User: The target is alkylmercury lyase from Sinomonas.

Target sequence: MRFPPTIHVLYIEDCPNWEGALRLARDAAWSAGAAEVDVLATEVSTPQQAAQLGFAGSPTILVAGRDPFPGVRSPALKCRVFQTSGGPSGLPDRGQLVQAIRTAIAA

Starting antibody Fv, with heavy (HC) and light (LC) chains each numbered sequentially: VH: EVQLQESGPGLVKPSETLSLTCTVSGFADTMSAVSWVRQPPGKGLEWLGVMHFNGEARYNSVFKSRLTISKDNSKNQVSLKLSSVTAADTAVYYCARFRASTGAGGYWGQGTLVTVSS VL: DIVLTQSPDSLAVSLGERATINCRASESVYDSRVNGLHWFQQKPGQPPKLLIYRASNRYSGIPDRFSGSGSRTDFTLTISSLQAEDVAVYYCHQRFLGKSTFGGGTKVEIK

Co-folded model of the target and the binder:
Amino acid sequence: MRFPPTIHVLYIEDCPNWEGALRLARDAAWSAGAAEVDVLATEVSTPQQAAQLGFAGSPTILVAGRDPFPGVRSPALKCRVFQTSGGPSGLPDRGQLVQAIRTAIAA
Amino acid sequence: EVQLQESGPGLVKPSETLSLTCTVSGFADTMSAVSWVRQPPGKGLEWLGVMHFNGEARYNSVFKSRLTISKDNSKNQVSLKLSSVTAADTAVYYCARFRASTGAGGYWGQGTLVTVSS
Amino acid sequence: DIVLTQSPDSLAVSLGERATINCRASESVYDSRVNGLHWFQQKPGQPPKLLIYRASNRYSGIPDRFSGSGSRTDFTLTISSLQAEDVAVYYCHQRFLGKSTFGGGTKVEIK
Repeated sequence: MRFPPTIHVLYIEDCPNWEGALRLARDAAWSAGAAEVDVLATEVSTPQQAAQLGFAGSPTILVAGRDPFPGVRSPALKCRVFQTSGGPSGLPDRGQLVQAIRTAIAA
Repeated sequence: EVQLQESGPGLVKPSETLSLTCTVSGFADTMSAVSWVRQPPGKGLEWLGVMHFNGEARYNSVFKSRLTISKDNSKNQVSLKLSSVTAADTAVYYCARFRASTGAGGYWGQGTLVTVSS
Repeated sequence: DIVLTQSPDSLAVSLGERATINCRASESVYDSRVNGLHWFQQKPGQPPKLLIYRASNRYSGIPDRFSGSGSRTDFTLTISSLQAEDVAVYYCHQRFLGKSTFGGGTKVEIK
């Protein structure tokens, strides 16, 4: 791929962790060698938007258009819980996100 | 249209617990994150904490040891409890929803004065 | 918690003159591509009202004389031509990691 992949954070403003997801995505992109990647953020306000954008709860982090984390995609507007090495969390494992970005760069 | 209304006693005795309720209307149920903000007479705004949509509360570190925010989804209410009050806790208390990141506006209740007095 | 420091604490400006209010954050708390600092106006006996969101965007119905600028840690609210109805206290506000803070406020008066 000629350019680093797009990273897109989908969020509900009223959920607590989307700012942390933006920070995490930028840190992970830096660690993956994609420091120039643009991290986009889009608020999800309706179930229709959620379905169209591939939302899986707030935050959803898409790497090259795909959600690298296990979860049920749903039009429901909800805050997300990730399964991490440290147990349930409002943010995913940093290492898993770094690896997802590296995989997308190699494609 | 989002509306927030504070309710609760206007007078609280020192060492007791200040207890307020914010009733939220104009949304389909529980979508709103609700913050509590206070303003002592003649002083600035102090953010106390928030009840997020998922039921998780976050607190200003200064107040964390005395402060509990809770939610009743069936009544669309968010409650504030501040324990061990003193005269320094006399203030106008607001509940508010900050939608500033999207430009949908800031929604504030009218505020309720709580006086801590013997 | 993030500390927002406003300056000055109070400001007296002649009608039609420019008022400038500064807000400094104790650390860069925003995504560098999304400014999350907001400005509120509070008149006596009223709750605060949103003026400027994300540093530079006027909320619906806010007159053009209000403008905001800045990024990272240093932010400015400008009233280009002060009107009588602009006498108020102005607060900066930010949200980061699910928490918020307000600046200490700046009282704007007519000289």

All structures and binding effects here are predictions, with no binder made or tested.

The first trial combines HC Met31→Leu, Ala33→Lys, Asn54→Met and Glu56→Tyr. Met31 rests on target Leu77, Ala33 hydrogen-bonds through its backbone to Asp14, Asn54 lies against Pro16 and Cys79, and Glu56 grazes Pro16. Could this cost the binder some grip?

Advisor: Yes, the predicted grip loosens greatly. No reliable pose emerges, and the blame cannot be assigned to any one mutation.

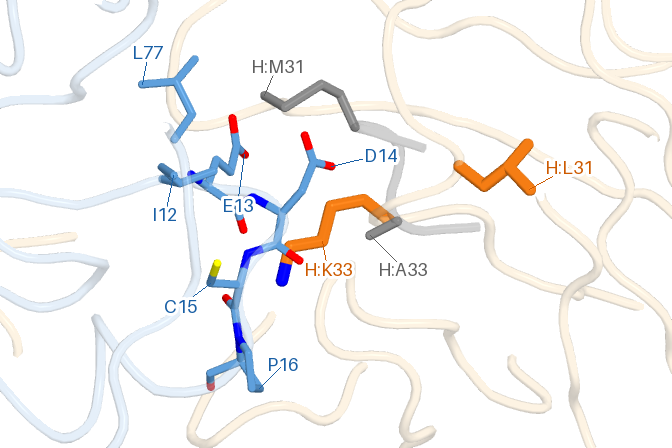
HC Ala33→Lys and Met31→Leu, overlaid on the earlier pose near target Asp14 and Leu77, with old side chains gray, new ones orange and target residues blue. In every panel, a dashed line is a polar contact in that particular model; only those that persist from model to model count as bonds in the text.

User: LC Arg95, in CDR-L3, forms a salt bridge with target Glu19 and hydrogen-bonds to the backbone of Glu13 and Cys15. Would Arg95→Asn be an upgrade?

Advisor: No, a large predicted downgrade, with no dependable pose. Asparagine probably lacks the reach and charge to hold this acidic patch.

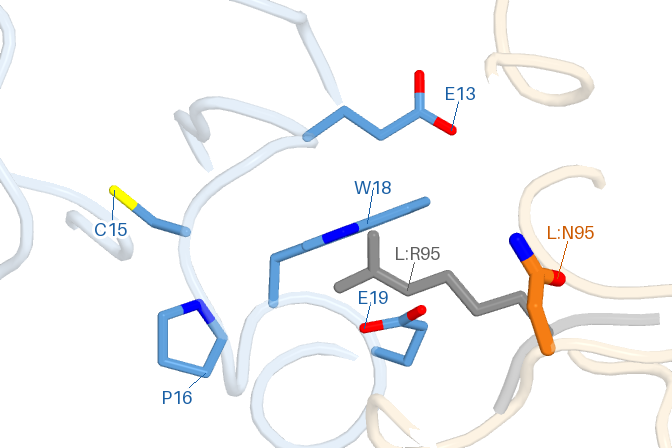
LC Arg95→Asn near target Glu13, Cys15 and Glu19.

User: Next come HC Ser32→Gly and Asn54→Asp, with LC Arg33→Gly and Arg95→Gly. Ser32 brushes target Asp14, Arg33 sits near the like-charged Arg26, and Asn54 and Arg95 are as described. Should this variant bind worse?

Advisor: Yes, it is predicted to bind far worse, and its placement is uncertain. Losing Arg95 may be enough, though the other mutations could contribute.

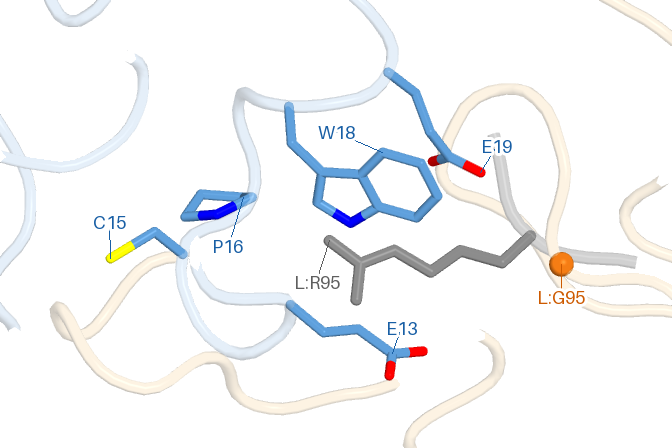
LC Arg95→Gly near target Glu13, Cys15 and Glu19.

User: LC Leu97 lightly touches target Pro16, Glu19, Gly20 and Arg23. Is Leu97→Met a stronger or weaker binder?

Advisor: Weaker, by prediction. Methionine settles on target Gly20, while LC Val34 gains contact with Tyr11 and LC Arg95 pairs with Glu13. These gains leave the decline unexplained.

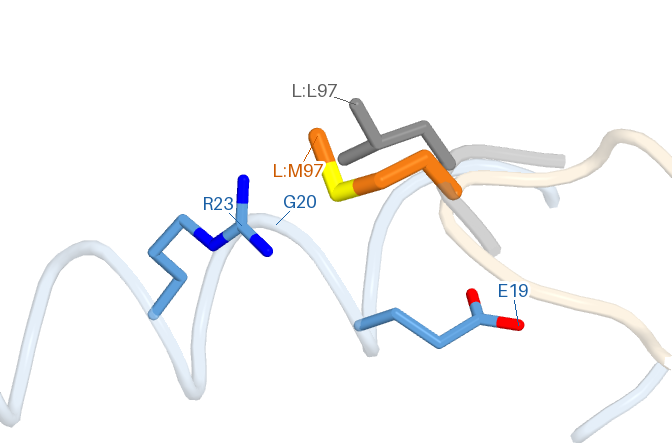
LC Leu97→Met beside target Glu19, Gly20 and Arg23.

User: HC Glu56, in CDR-H2, only grazes target Pro16. Is Glu56→Phe bad news for binding?

Advisor: Yes, predicted binding suffers badly, and no trustworthy pose remains. So slight a contact does not explain why.

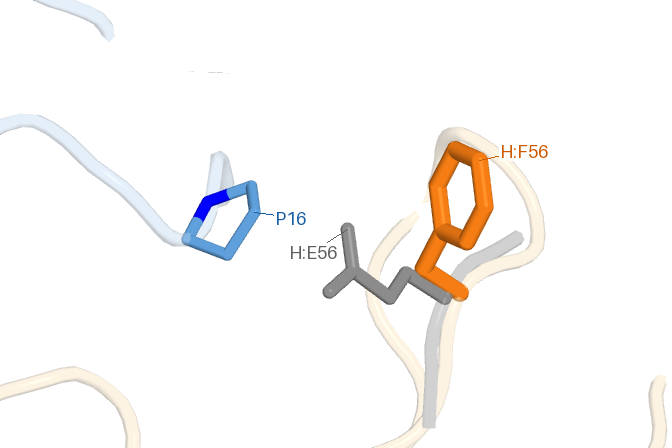
HC Glu56→Phe, overlaid on the earlier pose beside target Pro16.

User: LC Phe96 lies against target Glu19 and Arg23. Does Phe96→Met help, hurt or do nothing?

Advisor: It hurts greatly in the prediction, leaving the pose unresolved. The flat, rigid ring may provide support that a flexible side chain cannot.

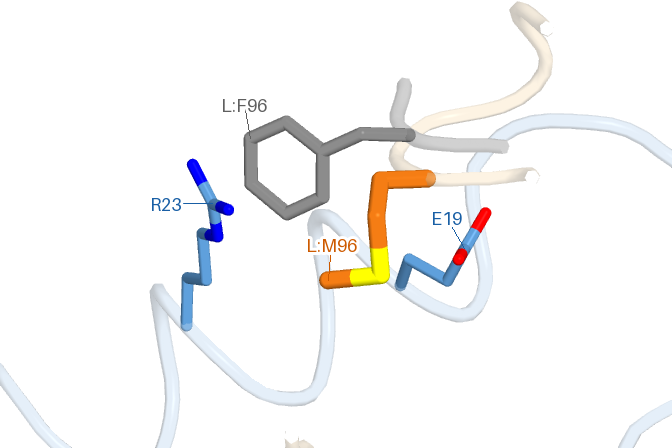
LC Phe96→Met beside target Glu19 and Arg23.

User: Take HC Glu56→Arg and Arg99→Lys, with LC Arg95→Lys and Phe96→Asn. Arg99 forms salt bridges with target Glu13, Asp14 and Glu43, and the others keep their starting contacts. Could the grip loosen?

Advisor: Yes, the modelled grip loosens sharply, with no credible pose. Lysine preserves charge but hydrogen-bonds less extensively than arginine. That may matter, but Phe96 and Glu56 are lost too. The starting sequence remains the working design.

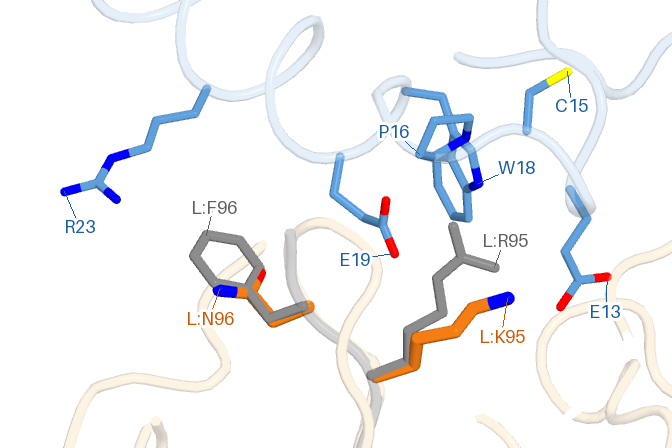
LC Arg95→Lys and Phe96→Asn, overlaid on the earlier pose near target Glu13, Glu19 and Arg23.

User: HC Phe53, in CDR-H2, presses against target Asp14, Cys15, Leu77 and Cys79, and shares a backbone hydrogen bond with Asp14. Would Phe53→Met be an upgrade?

Advisor: Yes, a predicted upgrade, and it enters the working design. Methionine keeps the hydrogen bond and most of the packing, trading target Leu77 for Ile12 and Lys78. Its flexibility probably suits the space between these loops. LC Tyr30 also meets target Arg26.

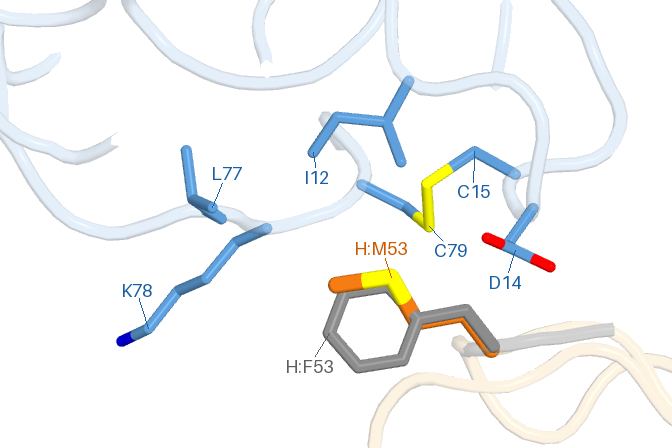
HC Phe53→Met among target Ile12, Asp14, Cys15, Leu77, Lys78 and Cys79.

User: Consider HC Glu56→Met, Arg58→Asn and Thr102→Lys, with LC Leu97→Glu. Glu56 skims target Pro16 and Asn17, Arg58 hydrogen-bonds to Asn17, Thr102 to Glu13, and Leu97 retains its light contacts. Should this bind worse than the working design?

Advisor: Yes, far worse, according to the prediction. Met56 rests on target Pro16 and Glu97 pairs with Arg23, but Asn58 and Lys102 find no lasting partner, and HC Met53 loses Ile12. The lost hydrogen bonds may outweigh the gains.

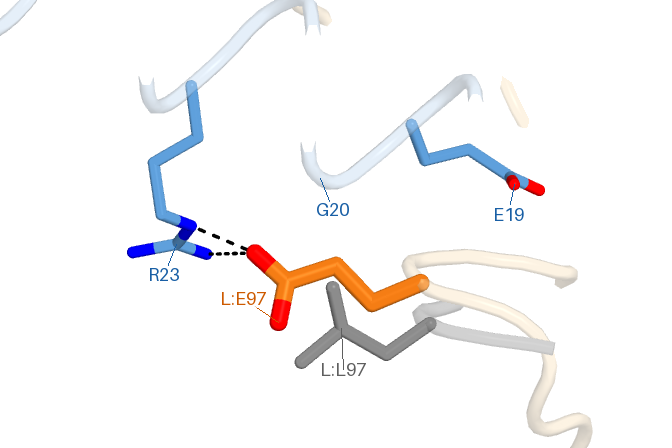
LC Leu97→Glu beside target Glu19, Gly20 and Arg23.

User: HC Ala100, in CDR-H3, just reaches target Glu13. Is Ala100→Ser stronger or weaker?

Advisor: Neither, its predicted binding is about on par, so it is set aside. Serine hydrogen-bonds to Glu13 through both backbone and side chain, while LC Tyr30 loses target Arg26. The new bonds may merely replace bonds to water.

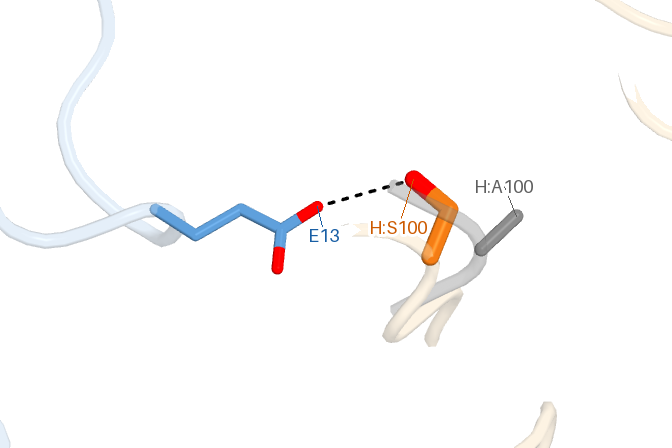
HC Ala100→Ser beside target Glu13.

User: Now HC Ala100→Ser comes with HC Ser32→Arg, in CDR-H1. The old residues only brush target Glu13 and Asp14, respectively. Is this bad news?

Advisor: No, predicted binding rises, and both join the working design. Arg32 lies along target Asp14 and forms a salt bridge with it, while HC Arg99 gives up its own. Ser100 again bonds to Glu13, and HC His52 bonds to the Asp14 backbone. Since Ser100 alone is neutral, arginine's charge and reach probably supply the gain.

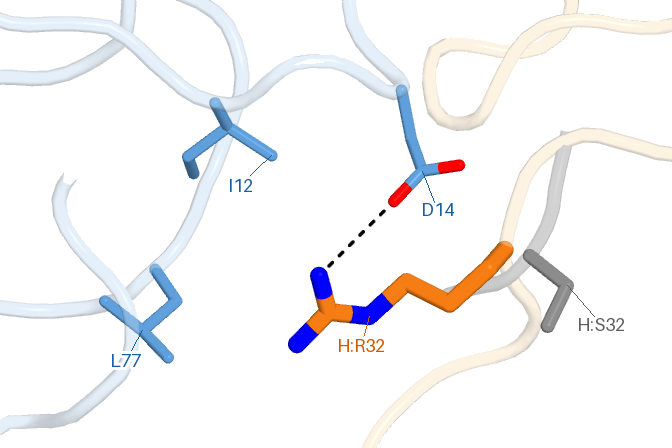
HC Ser32→Arg near target Ile12, Asp14 and Leu77.

User: How do you rate HC His52→Phe, Arg99→Val and Thr102→Ser, with LC Gly98→Ala? Besides that backbone bond, His52 touches target Pro16. Arg99 pairs with Glu13 and Glu43, Thr102 grazes Glu43, and Gly98's backbone bonds to Glu19.

Advisor: The set helps predicted binding, and all four are carried forward. Phe52 trades the hydrogen bond for packing across target Asp14, Cys15 and Pro16. Val99 has no stable contact, Ser102 skims Ser45, and Ala98 only brushes Glu19. Elsewhere, HC Glu56 settles on Pro16, and LC Ser32 gains Leu22 and Arg26. Better fit may outweigh the lost salt bridges, but no mutation can be credited alone.

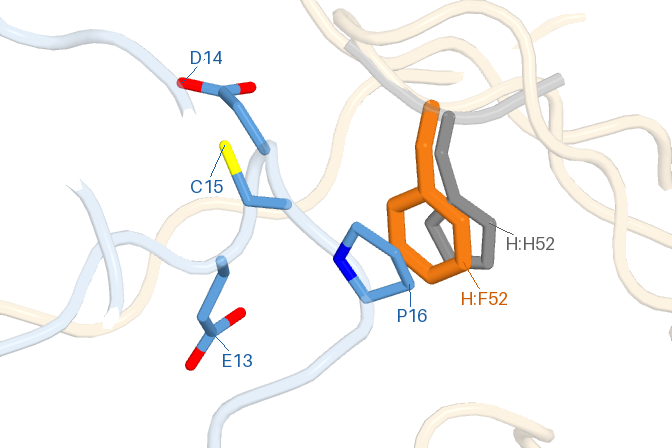
HC His52→Phe beside target Glu13, Asp14, Cys15 and Pro16.

User: HC Ser100 now hydrogen-bonds to target Glu43. LC Ser32, in CDR-L1, nestles against Leu22 and Leu40 and bonds to Arg26 and the backbone of Val39 and Ala41. Could HC Ser100→Glu with LC Ser32→Leu cost some grip?

Advisor: Yes, the predicted grip loosens. Glu100 makes a backbone bond to target Glu13 but brings like charges together. Leu32 keeps only Leu22, and its neighbours LC Asp31 and Arg33 lose salt bridges with target Arg26 and Asp38. Repulsion, lost bonds or both could be responsible.

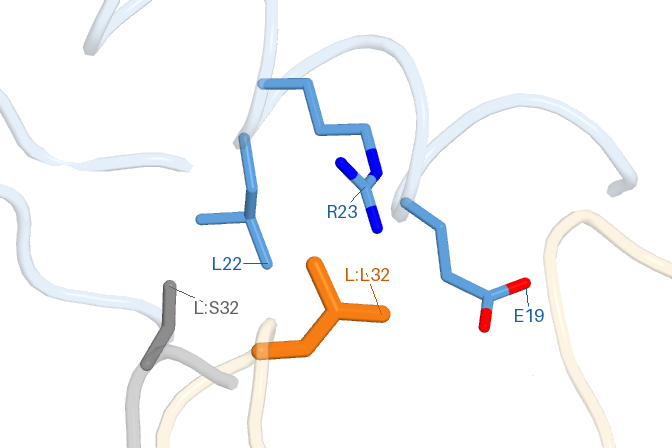
LC Ser32→Leu near target Glu19, Leu22 and Arg23, with the old binder overlaid on the new pose.

User: HC Arg32 and Arg97 both pair with target Asp14, and Arg32 also bonds to the Leu77 backbone. LC Asp31 pairs with Arg26, and LC Phe96 now rests on Trp18. Would HC Arg32→Tyr and Arg97→His, with LC Asp31→Trp and Phe96→Met, be an upgrade?

Advisor: No, a steep predicted downgrade. Tyr32 and His97 scarcely reach target Asp14, and Met96 only brushes Glu19. Trp31 covers Trp18 and Leu22, but LC Ser32 loses its bond to Arg26. The new packing probably cannot replace the salt bridges and the Phe96 ring.

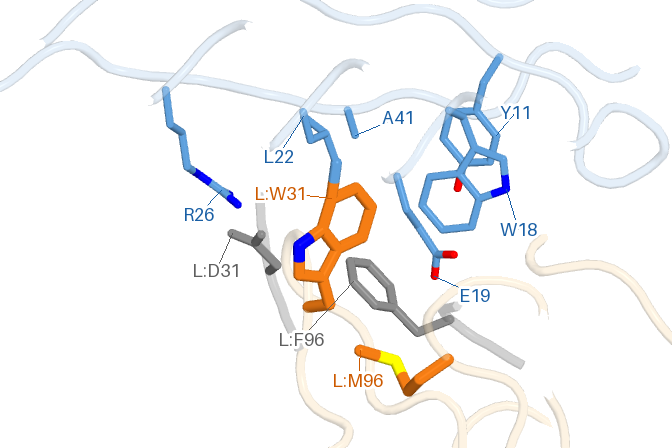
LC Asp31→Trp and Phe96→Met near target Trp18, Glu19, Leu22 and Arg26.

User: Consider HC Ala33→Arg, Asn54→Val and Arg58→Asp, with LC Phe96→Val. Ala33 sits against target Asp14, Asn54 against Pro16 and Cys79, and Phe96 against Trp18, while Arg58 skims Pro16 and Asn17. Should this bind worse?

Advisor: Yes, it is expected to bind far worse. Arg33 adds salt bridges with target Glu13 and Asp14, and Val54 keeps the old packing. However, Asp58 loses touch, Val96 hardly reaches Trp18, and LC Ser32 loses Leu22. Losing the ring is a plausible cause, though it is not isolated here.

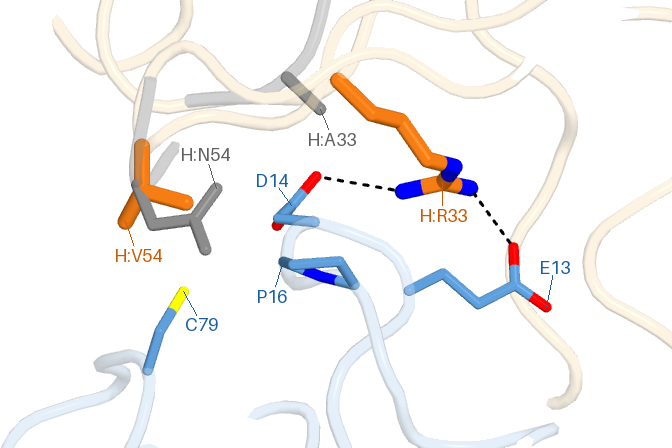
HC Ala33→Arg and Asn54→Val near target Glu13, Asp14, Pro16 and Cys79.

User: Which design is best overall, and what does this target want?

Advisor: The best carries HC Ser32→Arg, His52→Phe, Phe53→Met, Arg99→Val, Ala100→Ser and Thr102→Ser, plus LC Gly98→Ala. It has a confident pose and is predicted to bind far better than the start.

Final sequence: VH: EVQLQESGPGLVKPSETLSLTCTVSGFADTMRAVSWVRQPPGKGLEWLGVMFMNGEARYNSVFKSRLTISKDNSKNQVSLKLSSVTAADTAVYYCARFVSSSGAGGYWGQGTLVTVSS VL: DIVLTQSPDSLAVSLGERATINCRASESVYDSRVNGLHWFQQKPGQPPKLLIYRASNRYSGIPDRFSGSGSRTDFTLTISSLQAEDVAVYYCHQRFLAKSTFGGGTKVEIK

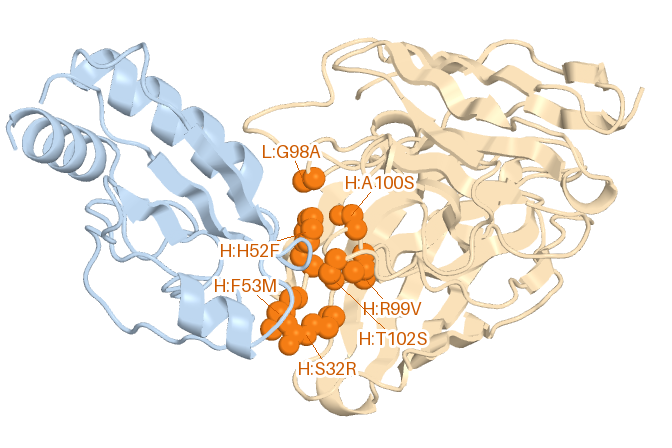
The final complex, with target pale blue, binder pale orange and mutated side chains as orange spheres.

The predictions favor arginines around the target's acidic loop: HC Arg32 and Arg97 at Asp14, and LC Arg95 at Glu13. HC Ala33 and Met53 add backbone bonds to Asp14. The neighbouring Cys15, Pro16 and Cys79 suit nonpolar packing from HC Phe52 and flexible Met53.

On the light chain, they favor aromatic Phe96 against target Trp18 and small, polar Ser32 beside the Val39–Ala41 strand, flanked by Asp31 and Arg33 pairing with target Arg26 and Asp38.

They argue against replacing LC Arg95 or Phe96, putting methionine at LC 97 or phenylalanine at HC 56, and, less certainly, placing an acid near target Glu13. Extra salt bridges or hydrogen bonds alone do not ensure better predicted binding.